The starting design is a 126-residue nanobody (VHH) modelled against replication factor A protein 3 from Diversisporales, whose sequence here may be just one domain of the protein.

Target sequence: MSDVINKATPRINSTLLSKYRNEVVRLIGRVKESSKNSAVLEASDKGQIRILLSPETILQANKIVEIIGRVRDDHSLQELNTTNFGEEFDLDLYENAVQVAQKYSKLFF

Starting nanobody: QVQLVESGGGLVQAGGSLRLSCAASGRTSSIILMGWFRQAQGKEREFVATIMAIDGGTYYTNSVKGRFTISRDDATNTVYLQMNSLKPEDTAIYYCAAIAPSPGGSPGSGDFGDYWGQGTQVTVSS

The two are predicted to dock like this:
């Protein structure tokens, strides 16, 4: 299998954090709260995930963001990159994308 | 509930290019993933490229990376495969496929169906 496919950043929700400990993953969620160097996101499965933000990153509550980050041992996600999707992103459809990626993993890994 | 129609196949010399099209109709808003698979004579069908509907993320099998590009036009519900630098080993029937929730399944149940076009022949001569 291709190294590029094996380097693809897995799409996860809150229940998949333990599967990808210490790996770089992709998570989309709604910002529930944000403070200095941390945030809480609601993932596509409605689970909450604590994000460890880099110092320059500022998140606004209720915005939908994509976090590319490393899963820590305590199941927090250490942010490496953030993309803002605004407020109209369809998180329920994204949950389907997470599930498809897991079920059909040979097409992504 | 989803119908897929491929077009754009044909005969081309090695090094040449073709662009395949796949027009989707029906319940296209439920499509999660679209892509291209191919089947050479005497071989099993293999994955070529896919694109996620929600965010446009693309994925390719190794043998086509850098040569093939998958893209999507949301306005027309059409997915394209631009095939450049074609080789004789790219000769195959190319199938468009889509994955969507199965009819009657519960939301979030993981119950997905796959939908296929009838295929379009691509032949690359040396």

Residues are numbered sequentially along each chain, not by an antibody scheme. All structures and binding outcomes here are computed predictions, not measurements.

The nanobody sits against a helix near the target's C-terminus and the loop that follows it. Its I32, L33, I99 and F112 gather around target V100, while its framework residues F37 and F47 meet target L107. In CDR2, M52 and I54 add hydrophobic contacts, and D55 and Y59 make polar ones with target R11. The backbone of binder G110 hydrogen-bonds to target K103.

Each candidate carries one substitution and is compared with the parent sequence, the best design so far.

## Candidate 1: I99→L

Problem: Binder I99, in CDR3, rests against target V100 and Y104. If I99→L were adopted, would it be worth keeping for binding?

Solution: No, predicted binding declines, and the parent sequence stays. The candidate has no reliable pose from which to read contacts. Leucine is the same size as isoleucine but branches farther from the backbone, so shape may matter here.

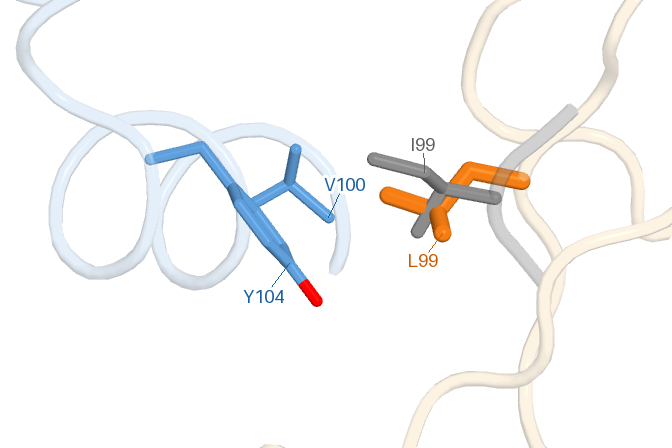
I99→L beside target V100 and Y104, with the old side chain gray, the new one orange and target residues blue. Only one of the repeated predictions is pictured each time, with dashes for its possible hydrogen bonds; the text follows the consensus of the predictions, so the two can differ.

## Candidate 2: F112→I

Problem: Binder F112, in CDR3, lies across N96, Q99 and V100 of the target helix. Explain what F112→I does to predicted binding.

Solution: It impairs predicted binding and is dropped. The nanobody's placement becomes uncertain, but a plausible reason is that isoleucine cannot cover the helix as a broad, flat ring does.

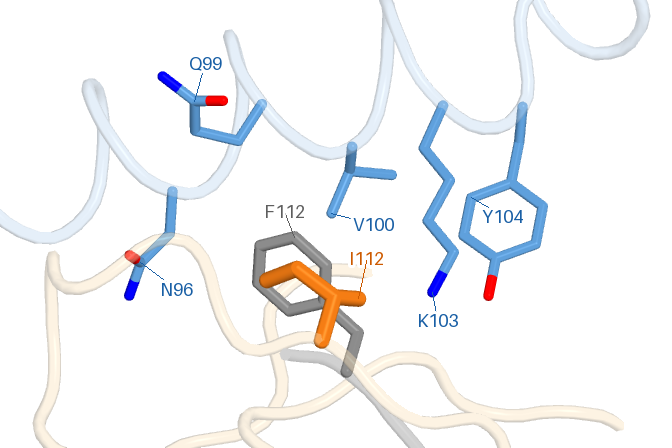
F112→I with target N96, Q99, V100, K103 and Y104.

## Candidate 3: I32→M

Problem: Binder I32, in CDR1, touches target N96, A97 and V100. Only candidates expected to improve binding fit the budget. Does I32→M qualify?

Solution: It doesn't; predicted binding goes down. No dependable pose emerges. Methionine is hydrophobic too, but its flexible, unbranched chain may fill this spot less snugly than isoleucine.

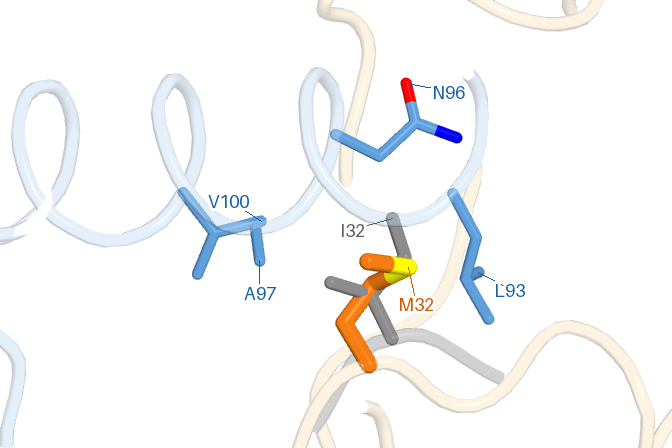
I32→M with target L93, N96, A97 and V100.

## Candidate 4: I54→L

Problem: Binder I54, in CDR2, meets a hydrophobic patch formed by target F89, L93 and Y94. Where does I54→L stand relative to the parent sequence?

Solution: About level in predicted binding, so isoleucine stays. Leucine keeps L93 and Y94 but loses F89. The patch seems to accept either shape at this size.

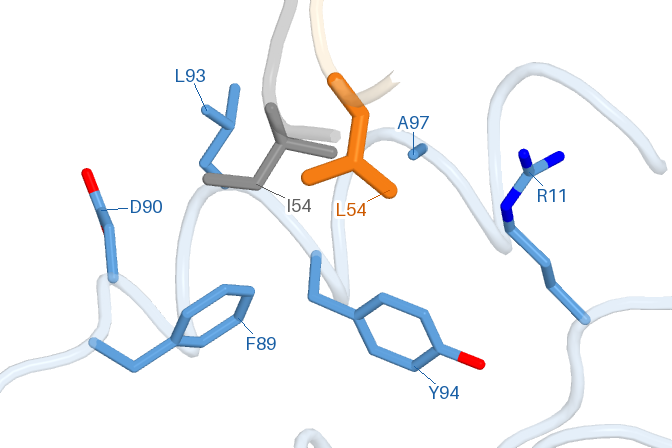
I54→L with target F89, L93, Y94 and their neighbours.

## Candidate 5: G113→E

Problem: Binder G113, in CDR3, has no steady contact with the target. Would G113→E be worth adopting?

Solution: Yes, predicted binding improves, and this candidate becomes the parent sequence. Glutamate makes no lasting contact either, so the contacts do not explain the gain. Replacing a flexible glycine might steady the loop that carries F112, but that is conjecture.

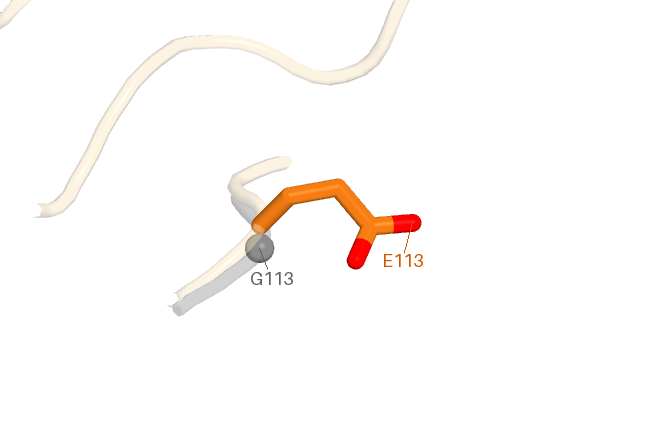
G113→E, with no target residue near enough to draw.

## Candidate 6: F112→L

Problem: With E113 beside it, binder F112 touches target N96, Q99, V100 and K103. Explain how F112→L affects the modelled binding.

Solution: It impairs predicted binding severely, and phenylalanine stays. The complex cannot be modelled with confidence. Leucine branches at the same carbon as phenylalanine but has no ring, which suggests that hydrophobicity alone is not enough.

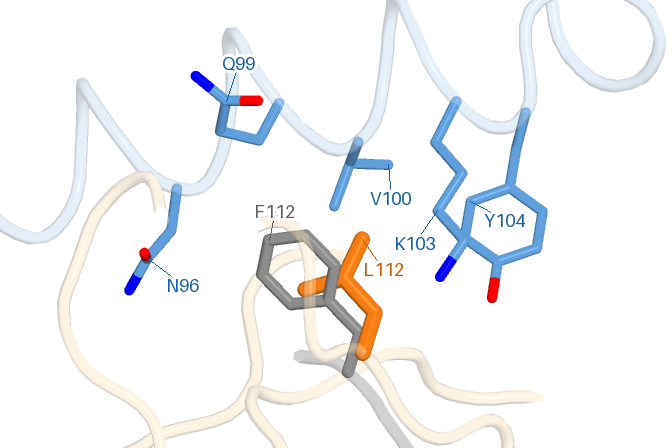
F112→L with target N96, Q99, V100, K103 and Y104.

## Candidate 7: I54→V

Problem: Binder I54 still rests on target F89, L93 and Y94. If only improvements are funded, does I54→V qualify?

Solution: It qualifies; predicted binding goes up, and V54 joins E113 in the parent sequence. Valine reaches the same target residues with one carbon fewer, while binder F37 loses contact with target L107. The smaller side chain may let CDR2 settle more comfortably on the patch.

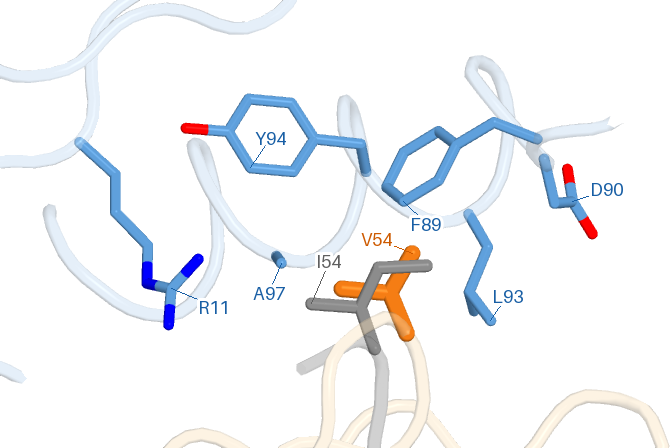
I54→V with target F89, L93, Y94 and their neighbours.

## Candidate 8: V54→L

Problem: Binder V54 now covers target F89, L93 and Y94. Where does V54→L rank against the parent sequence?

Solution: Behind it in predicted binding, so valine is retained. Leucine touches the same residues, but contacts shift elsewhere. Binder F37, F47 and A97 pick up target L107, F109 and F108, respectively. Binder T50 leaves target F108, and binder D55 moves away from the like charge of target E66.

The extra bulk may nudge the whole nanobody. The result fits the earlier ones, with leucine about equal to isoleucine and valine ahead of both.

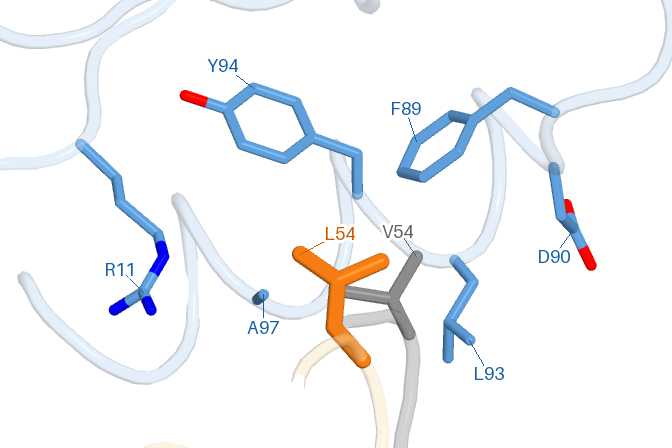
V54→L with target F89, L93, Y94 and their neighbours.

## Candidate 9: I32→S

Problem: Binder I32 sits against N96, A97 and V100 on the target helix. Would I32→S be worth keeping?

Solution: No, predicted binding declines sharply. Serine only grazes N96 and V100. Target F108 also changes partners, leaving binder F37, F47 and T50 for M52 and Y59, while F37 regains target L107. A small polar side chain probably leaves the helix poorly covered. Taken with the methionine result, this suggests that the position needs both hydrophobic bulk and a compact shape.

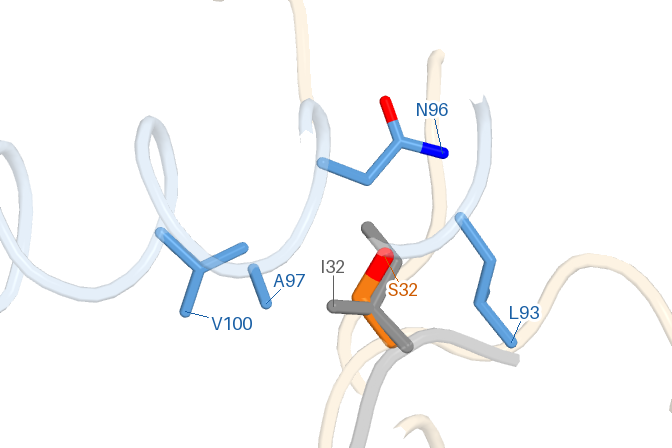
I32→S with target L93, N96, A97 and V100.

## Candidate 10: M52→F

Problem: Binder M52, in CDR2, contacts target R11, A97 and F109. Explain the expected effect of M52→F on binding.

Solution: It enhances predicted binding, and the parent sequence now carries M52→F/I54→V/G113→E. Phenylalanine keeps R11 and A97 but gives up F109, so the gain does not come from reaching more residues. A rigid ring may fill the space better, and aromatic faces generally pair well with arginine.

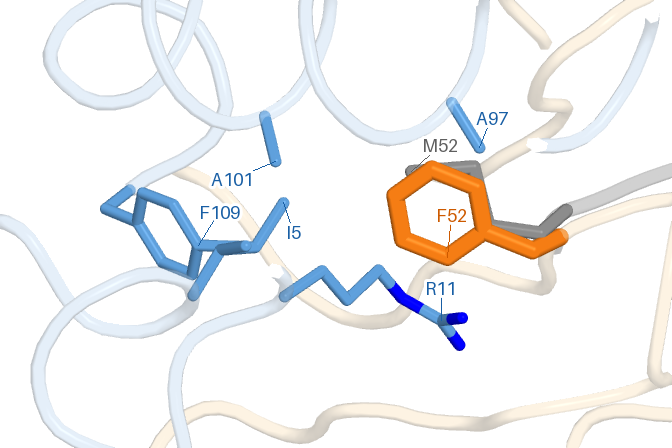
M52→F with target I5, R11, A97, A101 and F109.

## Candidate 11: D55→R

Problem: Binder D55, in CDR2, forms a salt bridge with target R11 but also lies near the negative charge of target E66. Does D55→R earn a place in a budget reserved for improvements?

Solution: It doesn't; predicted binding falls steeply, and aspartate stays. Arginine lies against target F85 and F89 without forming a salt bridge to E66. The bridge to R11 is gone, and binder F52 loses R11 as well. Pairing with R11 apparently matters more than escaping repulsion from E66.

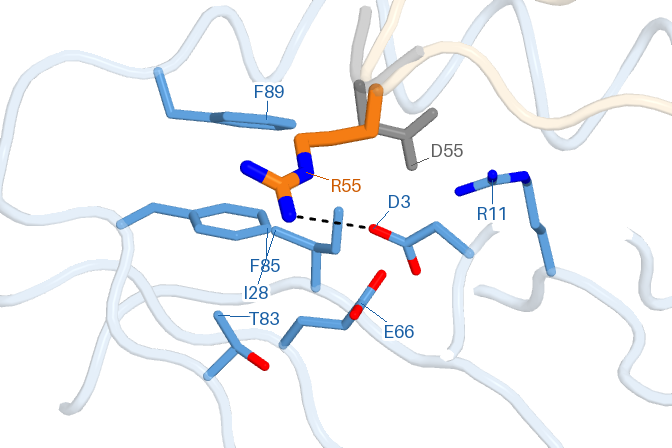
D55→R with target R11, E66, F85, F89 and their neighbours.

## Candidate 12: A53→V

Problem: Binder A53, in CDR2, only brushes target L93. How does A53→V compare with the parent sequence?

Solution: It is roughly level in predicted binding and is not carried forward. Valine makes fuller contact with L93, but binder V54 already touches that residue, so more coverage may add little.

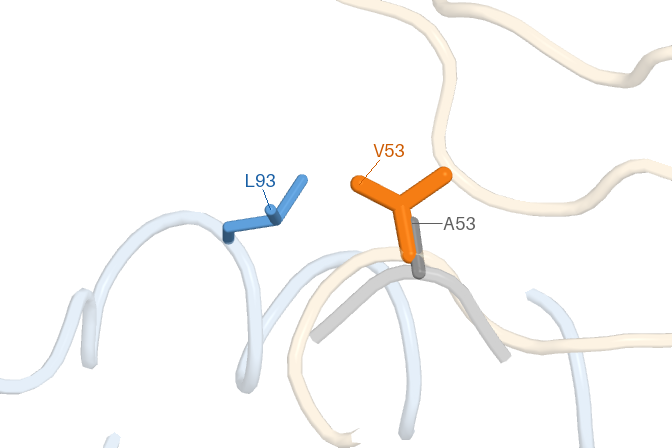
A53→V next to target L93.

## Candidate 13: F112→L

Problem: In the parent sequence that now includes F52 and V54, binder F112 contacts target N96, Q99, V100 and Y104. Would F112→L be worth keeping in this setting?

Solution: No, predicted binding declines again, though less steeply than before. Leucine holds only V100, and the backbone hydrogen bond from binder G110 to target K103 disappears. The ring seems both to span the helix and to help position the neighbouring part of CDR3.

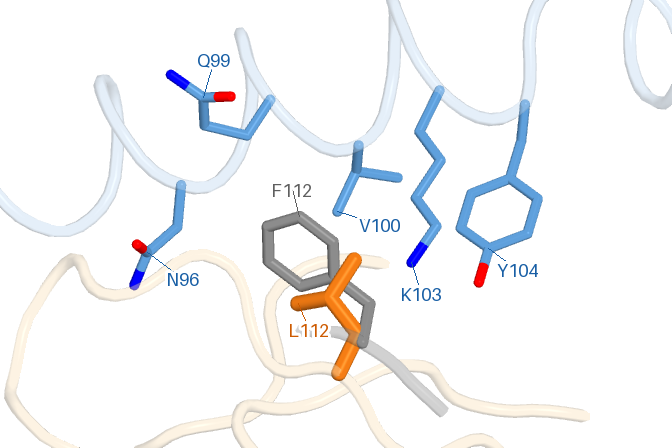
F112→L with target N96, Q99, V100, K103 and Y104.

## Candidate 14: F52→V

Problem: Binder F52 lies against target R11 and A97. Explain what F52→V does to binding in the model.

Solution: It impairs predicted binding, so F52 remains. Valine loses R11 and A97 and touches target F108, which parts from binder F37, F47 and I99. Binder L33 and F47 pick up target L107, and binder T50 hydrogen-bonds to its backbone. Valine is probably too short to span the space that methionine and phenylalanine occupy, allowing the target's tail to rearrange.

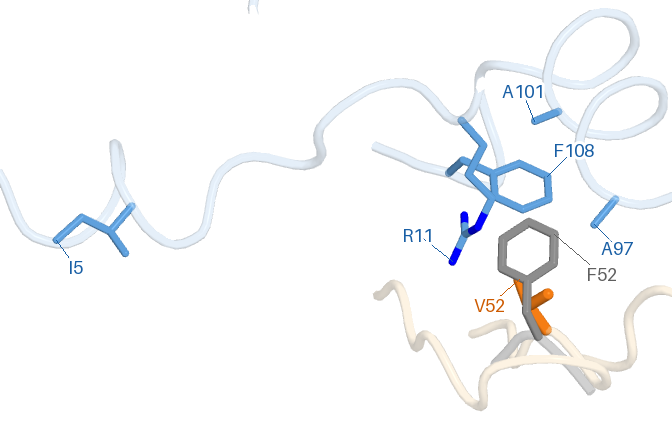
F52→V with target I5, R11, A97, A101 and F108.

## Candidate 15: F112→E

Problem: Binder F112 covers target N96, Q99, V100 and Y104, with K103 nearby. If the budget covers only gains in binding, does F112→E qualify?

Solution: It doesn't; predicted binding goes down. Glutamate forms a salt bridge with K103 and keeps V100, but loses the ring's other contacts. Binder L33 and I99 also let go of target F108. The new charge pair apparently cannot repay the lost packing.

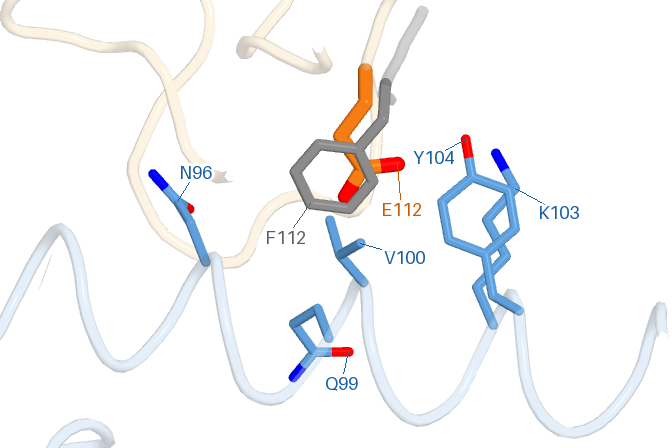
F112→E with target N96, Q99, V100, K103 and Y104.

## Candidate 16: T50→W

Problem: Binder T50, in CDR2, touches target F108. Where does T50→W stand against the parent sequence?

Solution: Behind it in predicted binding, so threonine stays. Tryptophan also touches F108, but binder F47 no longer does. The large ring may crowd out a neighbour from a site that is already well filled.

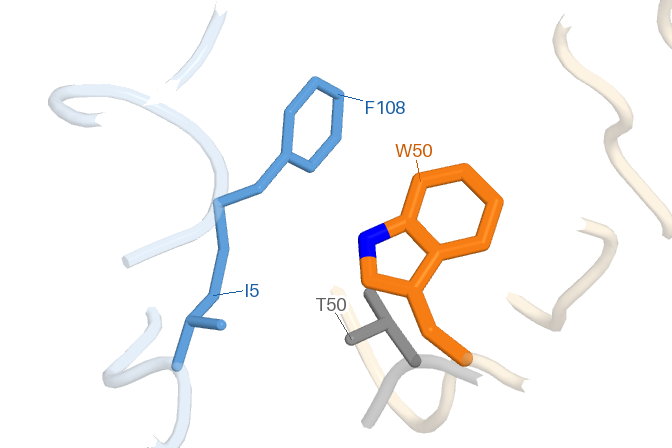
T50→W with target I5 and F108.

## The resulting design

The best design overall carries M52→F/I54→V/G113→E. Its predicted binding is far better than that of the starting nanobody, although the modelled interface is only moderately confident.

Final sequence: QVQLVESGGGLVQAGGSLRLSCAASGRTSSIILMGWFRQAQGKEREFVATIFAVDGGTYYTNSVKGRFTISRDDATNTVYLQMNSLKPEDTAIYYCAAIAPSPGGSPGSGDFEDYWGQGTQVTVSS

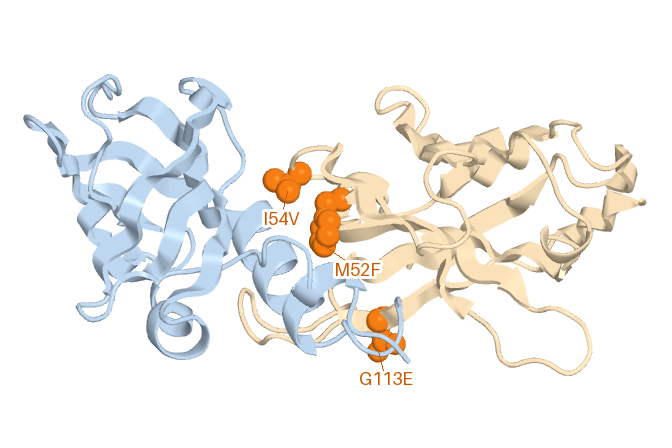
The whole final complex, with the target pale blue, the binder pale orange and the side chains that differ from the start as orange spheres.

## What the target wants

Along the target helix around V100, the predictions favor closely fitted hydrophobic side chains: isoleucine at binder positions 32 and 99, and phenylalanine at 112. They disfavor every replacement tried at these positions, including similar hydrophobic residues and a glutamate that gains a salt bridge.

In CDR2, they favor an aromatic ring at 52 against target R11 and A97, and a small valine at 54 on target F89, L93 and Y94. Aspartate at 55 pairs with R11, supported by a hydrogen bond from binder Y59. Shrinking 52 to valine or reversing the charge at 55 is best avoided, and enlarging 53 to valine brings no clear predicted gain.

Target F108 is held by binder L33, F37, F47, T50 and I99, where the predictions favor threonine over bulky tryptophan at 50. They also favor glutamate over glycine at binder position 113, for reasons the contacts leave open.